# Mutating a minibinder against BolA

The target is the BolA protein from Saprolegniaceae.

Target sequence: MMLRRSGRVATLAAVRSFATTAEESMRASLLKALDATHVQVDDISGGCGSMYKIEVVSPAFEGKSRVAQHRLVNEVIKEEIGGMHGLTVKTWTPAQYKPAA

Starting binder: GLSPRERLERIFRRFILRYLIERRGLSEEEAERVHEEVLEGRWPPEYPDAEDIFLLLEYIEEEAESPEERDELVRELEEMMEEIMEKYRRRLRQ

Predicted structure:
């Protein structure tokens, strides 16, 4: 019988326990809920958490009107929207998205 | 005819002024001032919060004369909001 050394999993859990910002929380939710290929969430209020710029690229937007695309984003972050003063949202399908060179 | 951007600007202004007068109780003169401040990159506390600005999407859906115009108006809203927010960001750095 071969001896097997057990892996250490606690290191991974410890890394995941540090504080998550509202930006990272919304980014993670949008990536997961919309199967997004790119999400950027920026607090543009100097760290006050009241003004956000959100960019989302997702295949879930294909075949949808722009109003429907914005509704999908708003539904994912509806709990957070209630605490925001200002928000700008931009949406793309993967085919439409052209990152800066 | 109006360009899509000019069309959006009129829709946005009408929505915002109505909101400020009816929901915040501002006079017409005060509502005009608050709206102009936002266009210049300031965000006074009387301005609608993000949750209430979401209602603007419903207003655009009602005002648009076709699905193509609706999508065009939302695209113009995206661009206009980005311009306003960039002005806001620049003022914070000053």
């Amino acid at each position: 019988m071969m001896l097997r050394r057990s892996g250490r999993v606690a290191t991974l859990a410890a890394v995941r326990s540090f504080a998550t910002t509202a930006e990272e929380s919304m980014r993670a939710s949008l990536l997961k809920a919309l199967d997004a290929t790119h999400v950027q969430v920026d607090d543009i209020s100097g760290g006050c958490g009241s003004m956000y710029k959100i960019e989302v690229v997702s295949p879930a937007f294909e075949g949808k009107s722009r109003v429907a695309q914005h509704r999908l984003v708003n539904e994912v972050i509806k709990e957070e929207i209630g605490g925001m003063h200002g928000l700008t949202v931009k949406t793309w399908t993967p085919a439409q998205y052209k990152p800066a060179a | 005819g109006l360009s899509p951007r000019e069309r959006l600007e009129r829709i946005f202004r009408r929505f915002i002024l109505r909101y400020l007068i009816e929901r915040r109780g501002l006079s017409e003169e005060e509502a005009e001032r608050v709206h102009e401040e936002v266009l210049e990159g300031r965000w006074p506390p009387e301005y609608p919060d993000a949750e209430d600005i979401f209602l603007l999407l419903e207003y655009i859906e009602e005002e648009a004369e076709s699905p193509e115009e609706r999508d065009e108006l939302v695209r113009e809203l995206e661009e206009m909001m980005e311009e306003i927010m960039e002005k806001y960001r620049r003022r914070l750095r000053q």

However plausible they look, the structures and binding effects described here are computed predictions, not measurements.

## The binder's loop and the helices that follow

Is complex formation favoured or disfavoured by p.Pro45Lys with p.Asp49Asn? Both sit in a binder loop, where Pro45 has no steady contact and Asp49 hydrogen-bonds to target His85.

Favoured, the prediction says, and this variant becomes the working design. Lys45 grazes target His85, and Asn49 grazes target Met84 and His85. Binder Pro44 gains a backbone hydrogen bond to that histidine, and binder Glu61 now meets target Val67. The loop may sit better, though neither mutation can be credited alone.

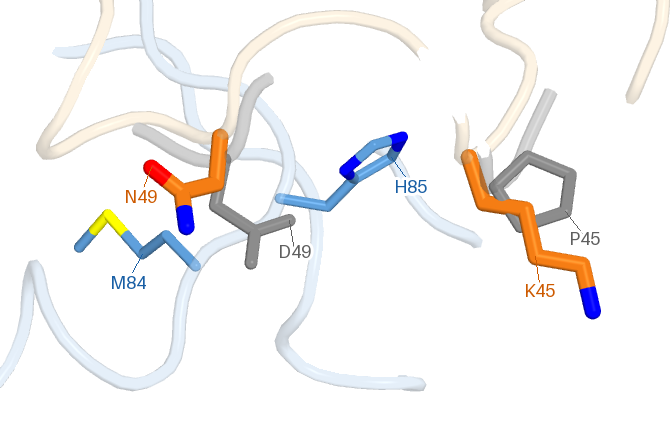
Mutations p.Asp49Asn and p.Pro45Lys near target Met84 and His85, with old side chains gray, new ones orange and target residues blue. Here and below, any dashes link polar atoms that lie close in one sampled model; a bond that most other predictions lack is treated as absent in the text.

Judge the variant with p.Ala50Ile, p.Phe54Glu, p.Glu78Asp and p.Arg89Ile: does binding drop? In helix 3, Ala50 lies against target Met84 and Leu87, with backbone hydrogen bonds to target Met84 and His85, while Phe54 rests on target Arg71 and Asn74. In helix 4, Glu78 engages target Arg66, His70 and Lys90, and Arg89 touches target Ile44.

Yes, predicted binding drops steeply, and no reliable complex emerges. Isoleucine might crowd the close backbone pairing, but any of the four could contribute.

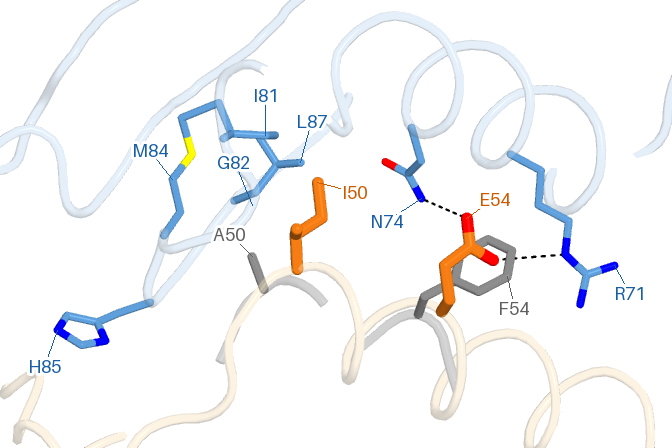
Mutations p.Ala50Ile and p.Phe54Glu near target Arg71, Asn74, Met84 and Leu87.

Were the binder to carry p.Glu78Asn alone, how would it fare? Glu78 forms a salt bridge with target Arg66, hydrogen-bonds to target His70 and leans on target Lys90.

Likely worse than the working design. Asn78 trades those contacts for a hydrogen bond to the backbone of target Val89, and binder Pro44 loses its bond to target His85. A shorter, neutral side chain probably serves this basic patch less well.

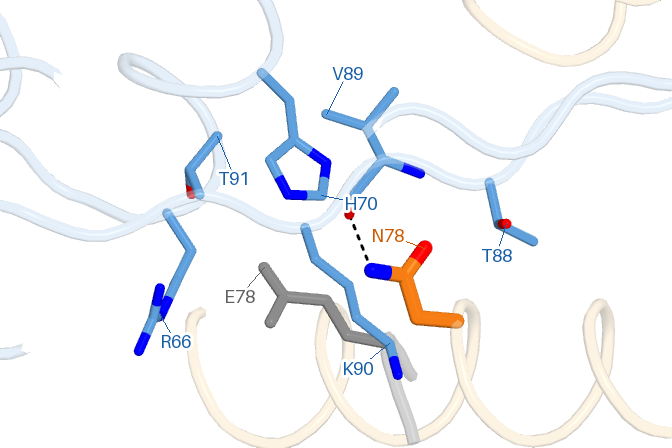
Mutation p.Glu78Asn among target Arg66, His70, Val89 and Lys90.

Would p.Arg70His with p.Glu79Phe, both in helix 4, strengthen the binder's grip? Arg70 rests on target Val67, and Glu79 forms a salt bridge with target Lys90.

No, the predicted grip is far weaker, and the binder cannot be placed with confidence. Phenylalanine cannot replace a salt bridge, which may be the cause, although the histidine could also matter.

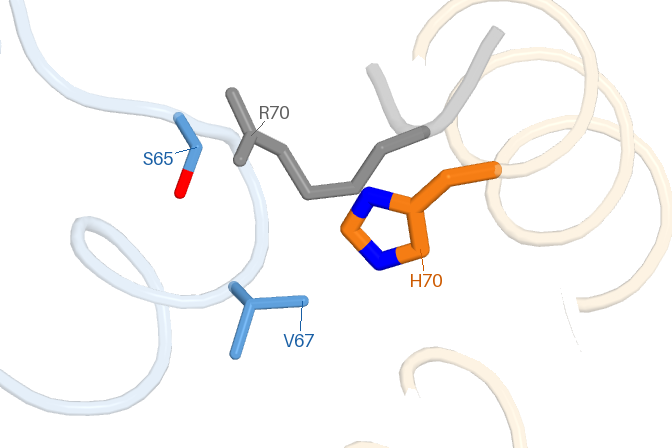
Mutation p.Arg70His beside target Ser65 and Val67.

If p.Phe54Arg, p.Leu57Phe, p.Glu79Arg and p.Met85Leu went in, would the complex be more or less stable? Phe54 touches target Arg71 and Asn74, Leu57 meets target His70, and Glu79 pairs with target Lys90. Met85 nestles among target Ile44, Met51, Gly86, Leu87 and Thr88.

Much less stable, as modelled, with no trustworthy arrangement to inspect. The new arginines would both face positive target residues, so repulsion is a reasonable guess.

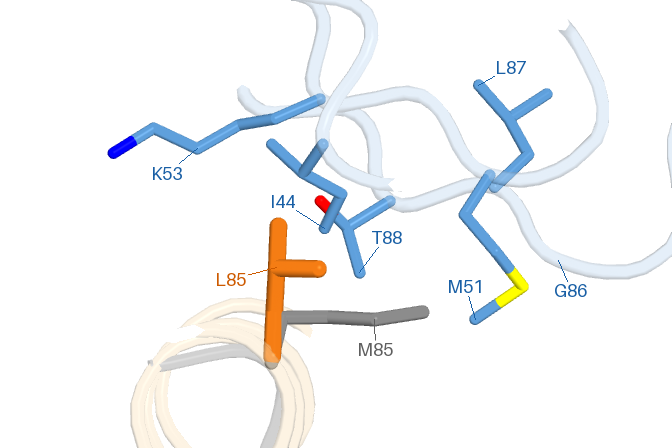
Mutation p.Met85Leu, overlaid on the earlier design's pose, near target Ile44, Met51 and Thr88.

Is complex formation favoured or disfavoured by p.Ala50Leu, p.Glu51Asp, p.Glu78Gln and p.Tyr88Val? Ala50 pairs its backbone with target Met84 and His85, and Glu51 skims target Ile81 and Gly82. Glu78 holds the basic patch, and Tyr88 covers target Met51.

Strongly disfavoured in the prediction, which settles on no clear complex. Added bulk at 50, lost charge at 78 and a smaller side chain at 88 are all possible causes.

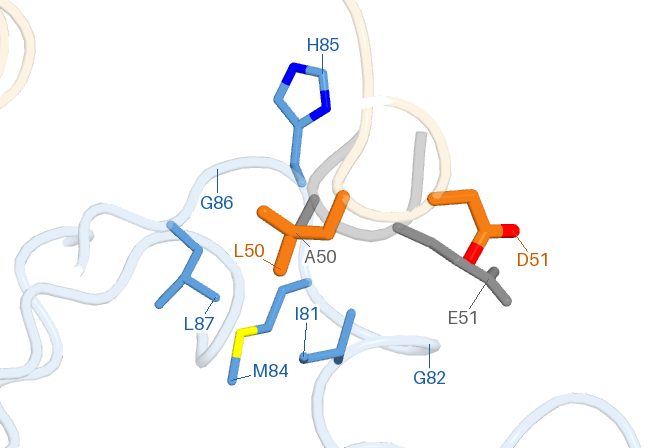
Mutations p.Ala50Leu and p.Glu51Asp, overlaid on the earlier design's pose, near target Ile81, Gly82 and Met84.

Judge p.Trp43Phe, p.Lys45Pro, p.Ala50Ser and p.Met80Tyr together: does binding drop? Loop residue Trp43 lies across target Met51, His85 and Gly86, and Lys45 brushes that histidine. Ala50 makes its backbone pairing, while Met80 has no steady target contact.

Yes, computed binding falls sharply. Phe43 keeps target Met51 and His85 but loses target Gly86, and Ser50 keeps the backbone bond to target Met84 but not to target His85. A looser hold on this stretch may contribute, though such modest changes hardly explain so large a fall.

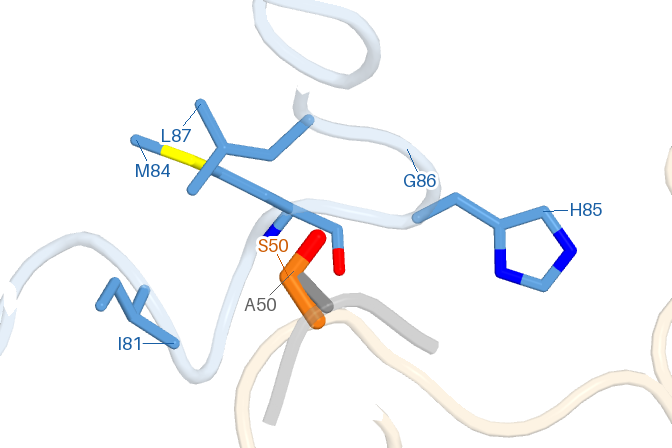
Mutation p.Ala50Ser beside target Met84, His85 and Leu87.

Were the binder to carry p.Glu51Asp, p.Glu61Gln, p.Arg70Trp and p.Tyr88Asn, how would it fare? Glu51 only skims target Ile81 and Gly82, whereas Glu61 forms a salt bridge with target Arg71. Glu61 and Arg70 both touch target Val67, and Tyr88 covers target Met51.

Likely far worse than the working design, with no dependable binding position. Neutralising Glu61 and offering a small polar amide to a greasy methionine could both be costly.

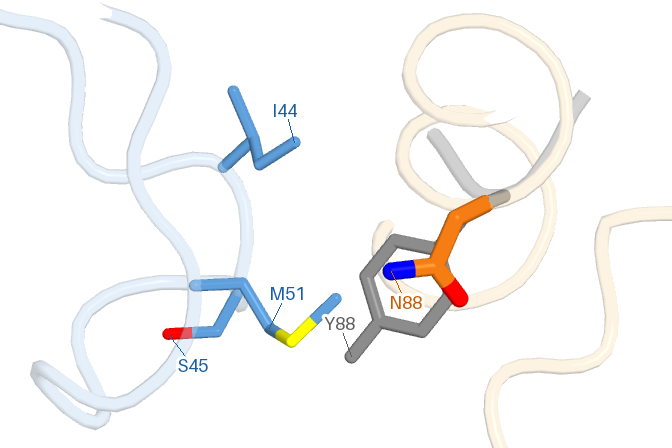
Mutation p.Tyr88Asn, overlaid on the earlier design's pose, near target Ile44, Ser45 and Met51.

Would p.Trp43Phe, p.Asn49Pro, p.Ile53Pro and p.Phe54Glu tighten the grip? Trp43 spans target Met51, His85 and Gly86, and Asn49 grazes target Met84 and His85. Ile53 has no lasting target contact, and Phe54 rests on target Arg71 and Asn74.

No, the modelled grip weakens greatly, leaving the contacts uncertain. Proline lacks the backbone hydrogen that a helix needs, so Pro53 may distort helix 3.

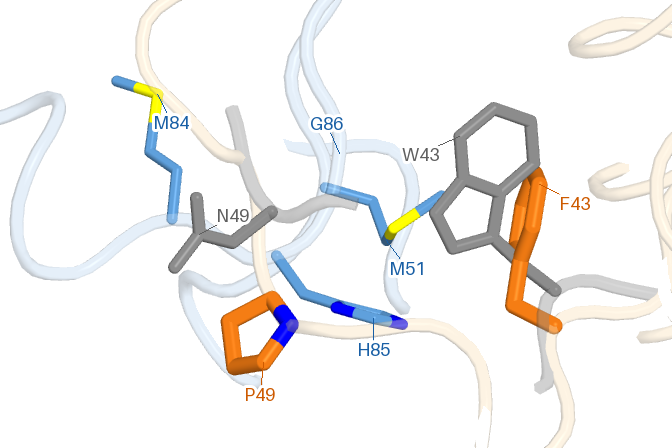
Mutations p.Trp43Phe and p.Asn49Pro, overlaid on the earlier design's pose, near target Met51, Met84 and His85.

## The target's basic patch and the strand beside it

If p.Glu78His alone went in, replacing the acid that meets target Arg66, His70 and Lys90, would the complex be more or less stable?

Far less stable, by prediction, and no convincing complex is found. This time the effect belongs to one position. Histidine is stiffer than glutamate and mostly neutral, so it probably matches the patch in neither shape nor charge.

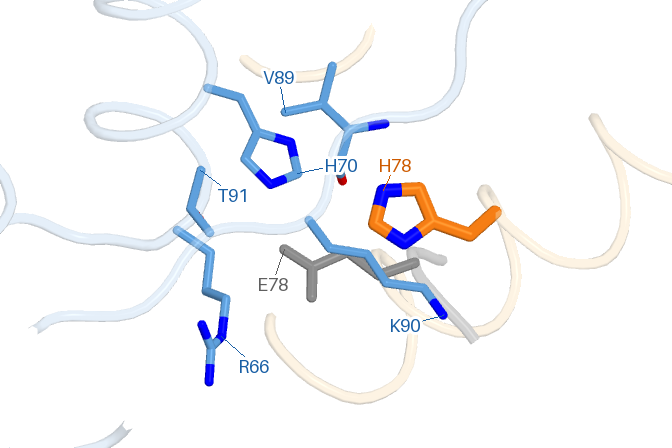
Mutation p.Glu78His among target Arg66, His70 and Lys90.

Is complex formation favoured or disfavoured by p.Ile53Gln, at a helix 3 position with no steady target contact?

Favoured, as computed, and Gln53 joins the working design. It lightly touches target Gly86 and Leu87. Its amide can offer a hydrogen bond to exposed strand backbone, as isoleucine's side chain cannot, which may explain the gain.

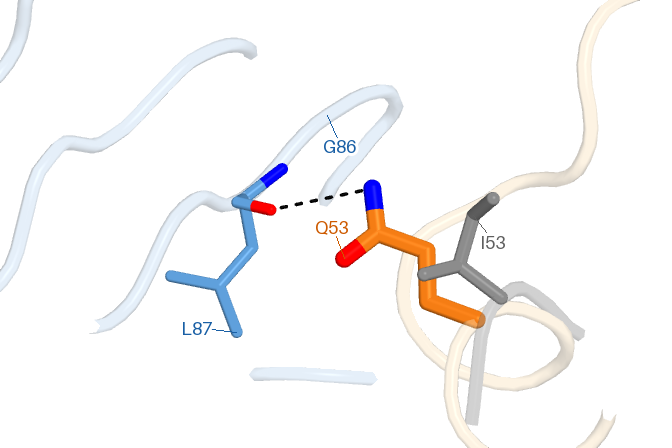
Mutation p.Ile53Gln beside target Gly86 and Leu87.

Judge the variant with p.Trp43Phe, p.Ala50Asp, p.Gln53Pro and p.Phe54Leu: does binding drop? Trp43 covers target Met51, His85 and Gly86, and Ala50 sits against target Met84 and Leu87. Gln53 brushes the target strand, and Phe54 now only just reaches target Asn74.

Yes, expected binding drops a long way, and the binder's placement is unresolved. A charge against hydrophobic residues and a proline within a helix are the likeliest suspects.

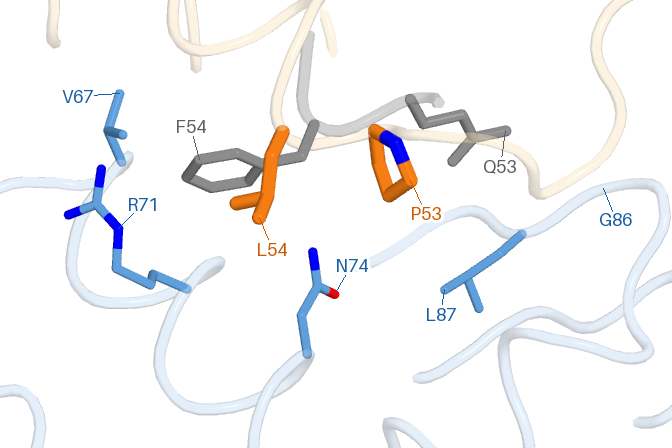
Mutations p.Phe54Leu and p.Gln53Pro, overlaid on the earlier design's pose, near target Asn74, Gly86 and Leu87.

## Binder helix 4 and its neighbours

Were the binder to carry p.Pro48Phe, p.Arg70Leu, p.Met80Leu and p.Glu82Asp, how would it fare? Loop residue Pro48 grazes target His85, Arg70 rests on target Val67, and Met80 has no steady partner on the target. Glu82 forms salt bridges with target Lys53 and Lys90 but lies near the negative target Glu55.

Likely better than the working design, so all four are carried forward. Phe48 makes a backbone hydrogen bond to target His85, Leu70 keeps target Val67, and Leu80 remains without steady contact. Asp82 retains its salt bridges while clearing target Glu55, plausibly easing repulsion.

Binder Lys45 also gains contacts with target Ser50, Met51 and His85. In exchange, Trp43 and Pro44 each give up a contact with target His85, and Leu57 leaves target His70. No single mutation can claim the improvement.

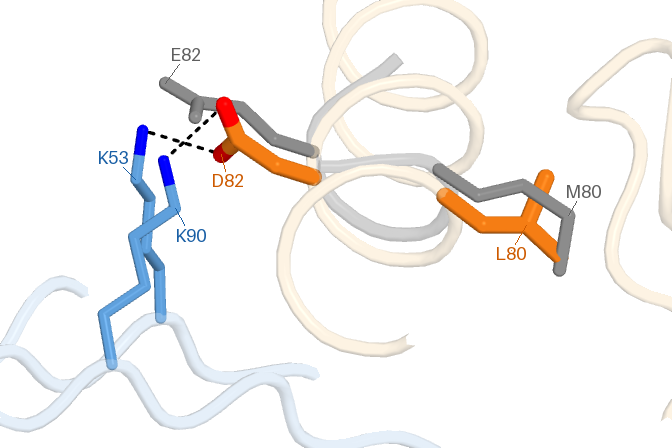
Mutations p.Glu82Asp and p.Met80Leu with target Lys53 and Lys90.

Would p.Leu77Tyr with p.Arg89Glu strengthen the grip? In helix 4, Leu77 has no steady target contact, and Arg89 leans on target Ile44.

No, predicted binding stays roughly where it was, and neither is kept. Tyr77 reaches target His70, while Glu89 keeps target Ile44 and adds a salt bridge to target Lys53. Binder Lys45 loses its recent contacts, perhaps cancelling those gains.

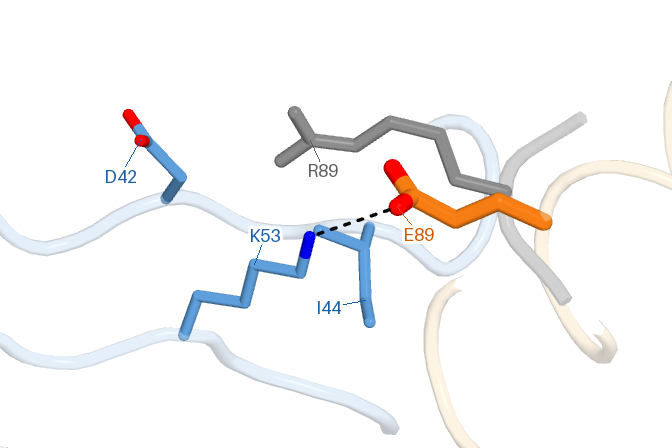
Mutation p.Arg89Glu near target Asp42, Ile44 and Lys53.

If p.Phe54Tyr and p.Glu78Gly went in, would the complex be more or less stable? Phe54 touches target Asn74, while Glu78 hydrogen-bonds to target His70 and lies against target Lys90.

Much less stable, the prediction says. Tyr54 still meets target Asn74, but Gly78 merely skims target Thr88 and Lys90, and binder Lys45 again lets go. Glycine removes the acid and tends to loosen helices, making it the likelier cause, although the tyrosine is not tested alone.

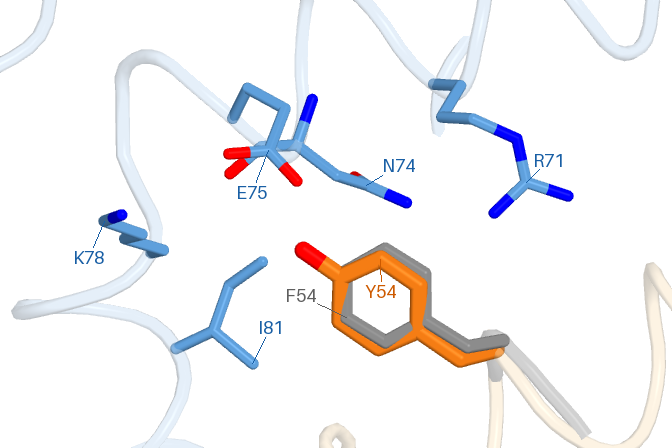
Mutation p.Phe54Tyr near target Arg71, Asn74 and Ile81.

Is complex formation favoured or disfavoured by p.Phe54Ile with p.Arg89Glu, replacing residues that touch target Asn74 and Ile44 respectively?

Neither; modelled formation is about the same, and the working design stands. Ile54 touches target Asn74 and Ile81, and Glu89 again pairs with target Lys53. Binder Lys45 loses its hold here too, so gains and losses may balance.

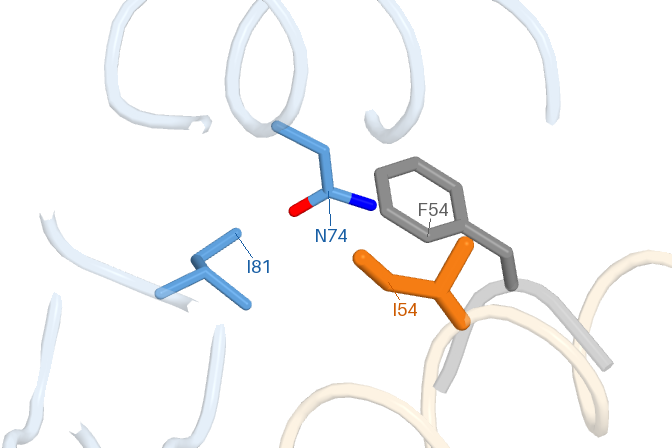
Mutation p.Phe54Ile beside target Asn74 and Ile81.

## The whole interface

The best design carries p.Pro45Lys, p.Pro48Phe, p.Asp49Asn, p.Ile53Gln, p.Arg70Leu, p.Met80Leu and p.Glu82Asp. It is predicted to bind far better than the starting binder, with a confidently modelled interface.

Final binder: GLSPRERLERIFRRFILRYLIERRGLSEEEAERVHEEVLEGRWPKEYFNAEDQFLLLEYIEEEAESPEELDELVRELEELMDEIMEKYRRRLRQ

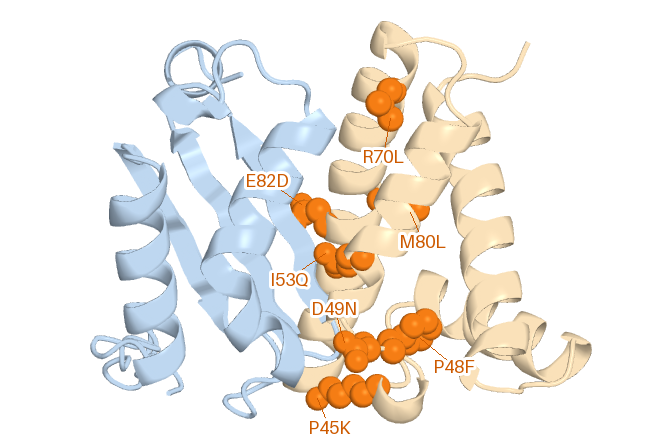
The final complex, with the target pale blue, the binder pale orange and side chains that differ from the start as orange spheres.

What does this target want? The predictions favour acidic side chains facing its basic surface. The clearest case is binder Glu78, against target His70 and Lys90, where asparagine or histidine alone lowers predicted binding. Binder Glu79, Asp82 and Glu86 share target Lys53 and Lys90 between them, and binder Glu61 pairs with target Arg71.

Along target Met84 to Leu87, they favour close backbone contact, with a small Ala50, a broad Trp43, backbone hydrogen bonds from Lys45 and Phe48, and a polar Gln53, which bonds to the backbone of target Leu87 in the final model. Hydrophobic contacts complete the interface: binder Met85 and Tyr88 lie on target Met51, and binder Leu70 on target Val67. Binder position 54 accepts phenylalanine or, alongside Glu89, isoleucine.

The predictions argue against removing the acid at binder position 78. Less certainly, because these mutations come in groups, they also argue against losing the acids at 61 and 79, enlarging Ala50, shrinking Trp43 or Tyr88, and putting proline into helix 3.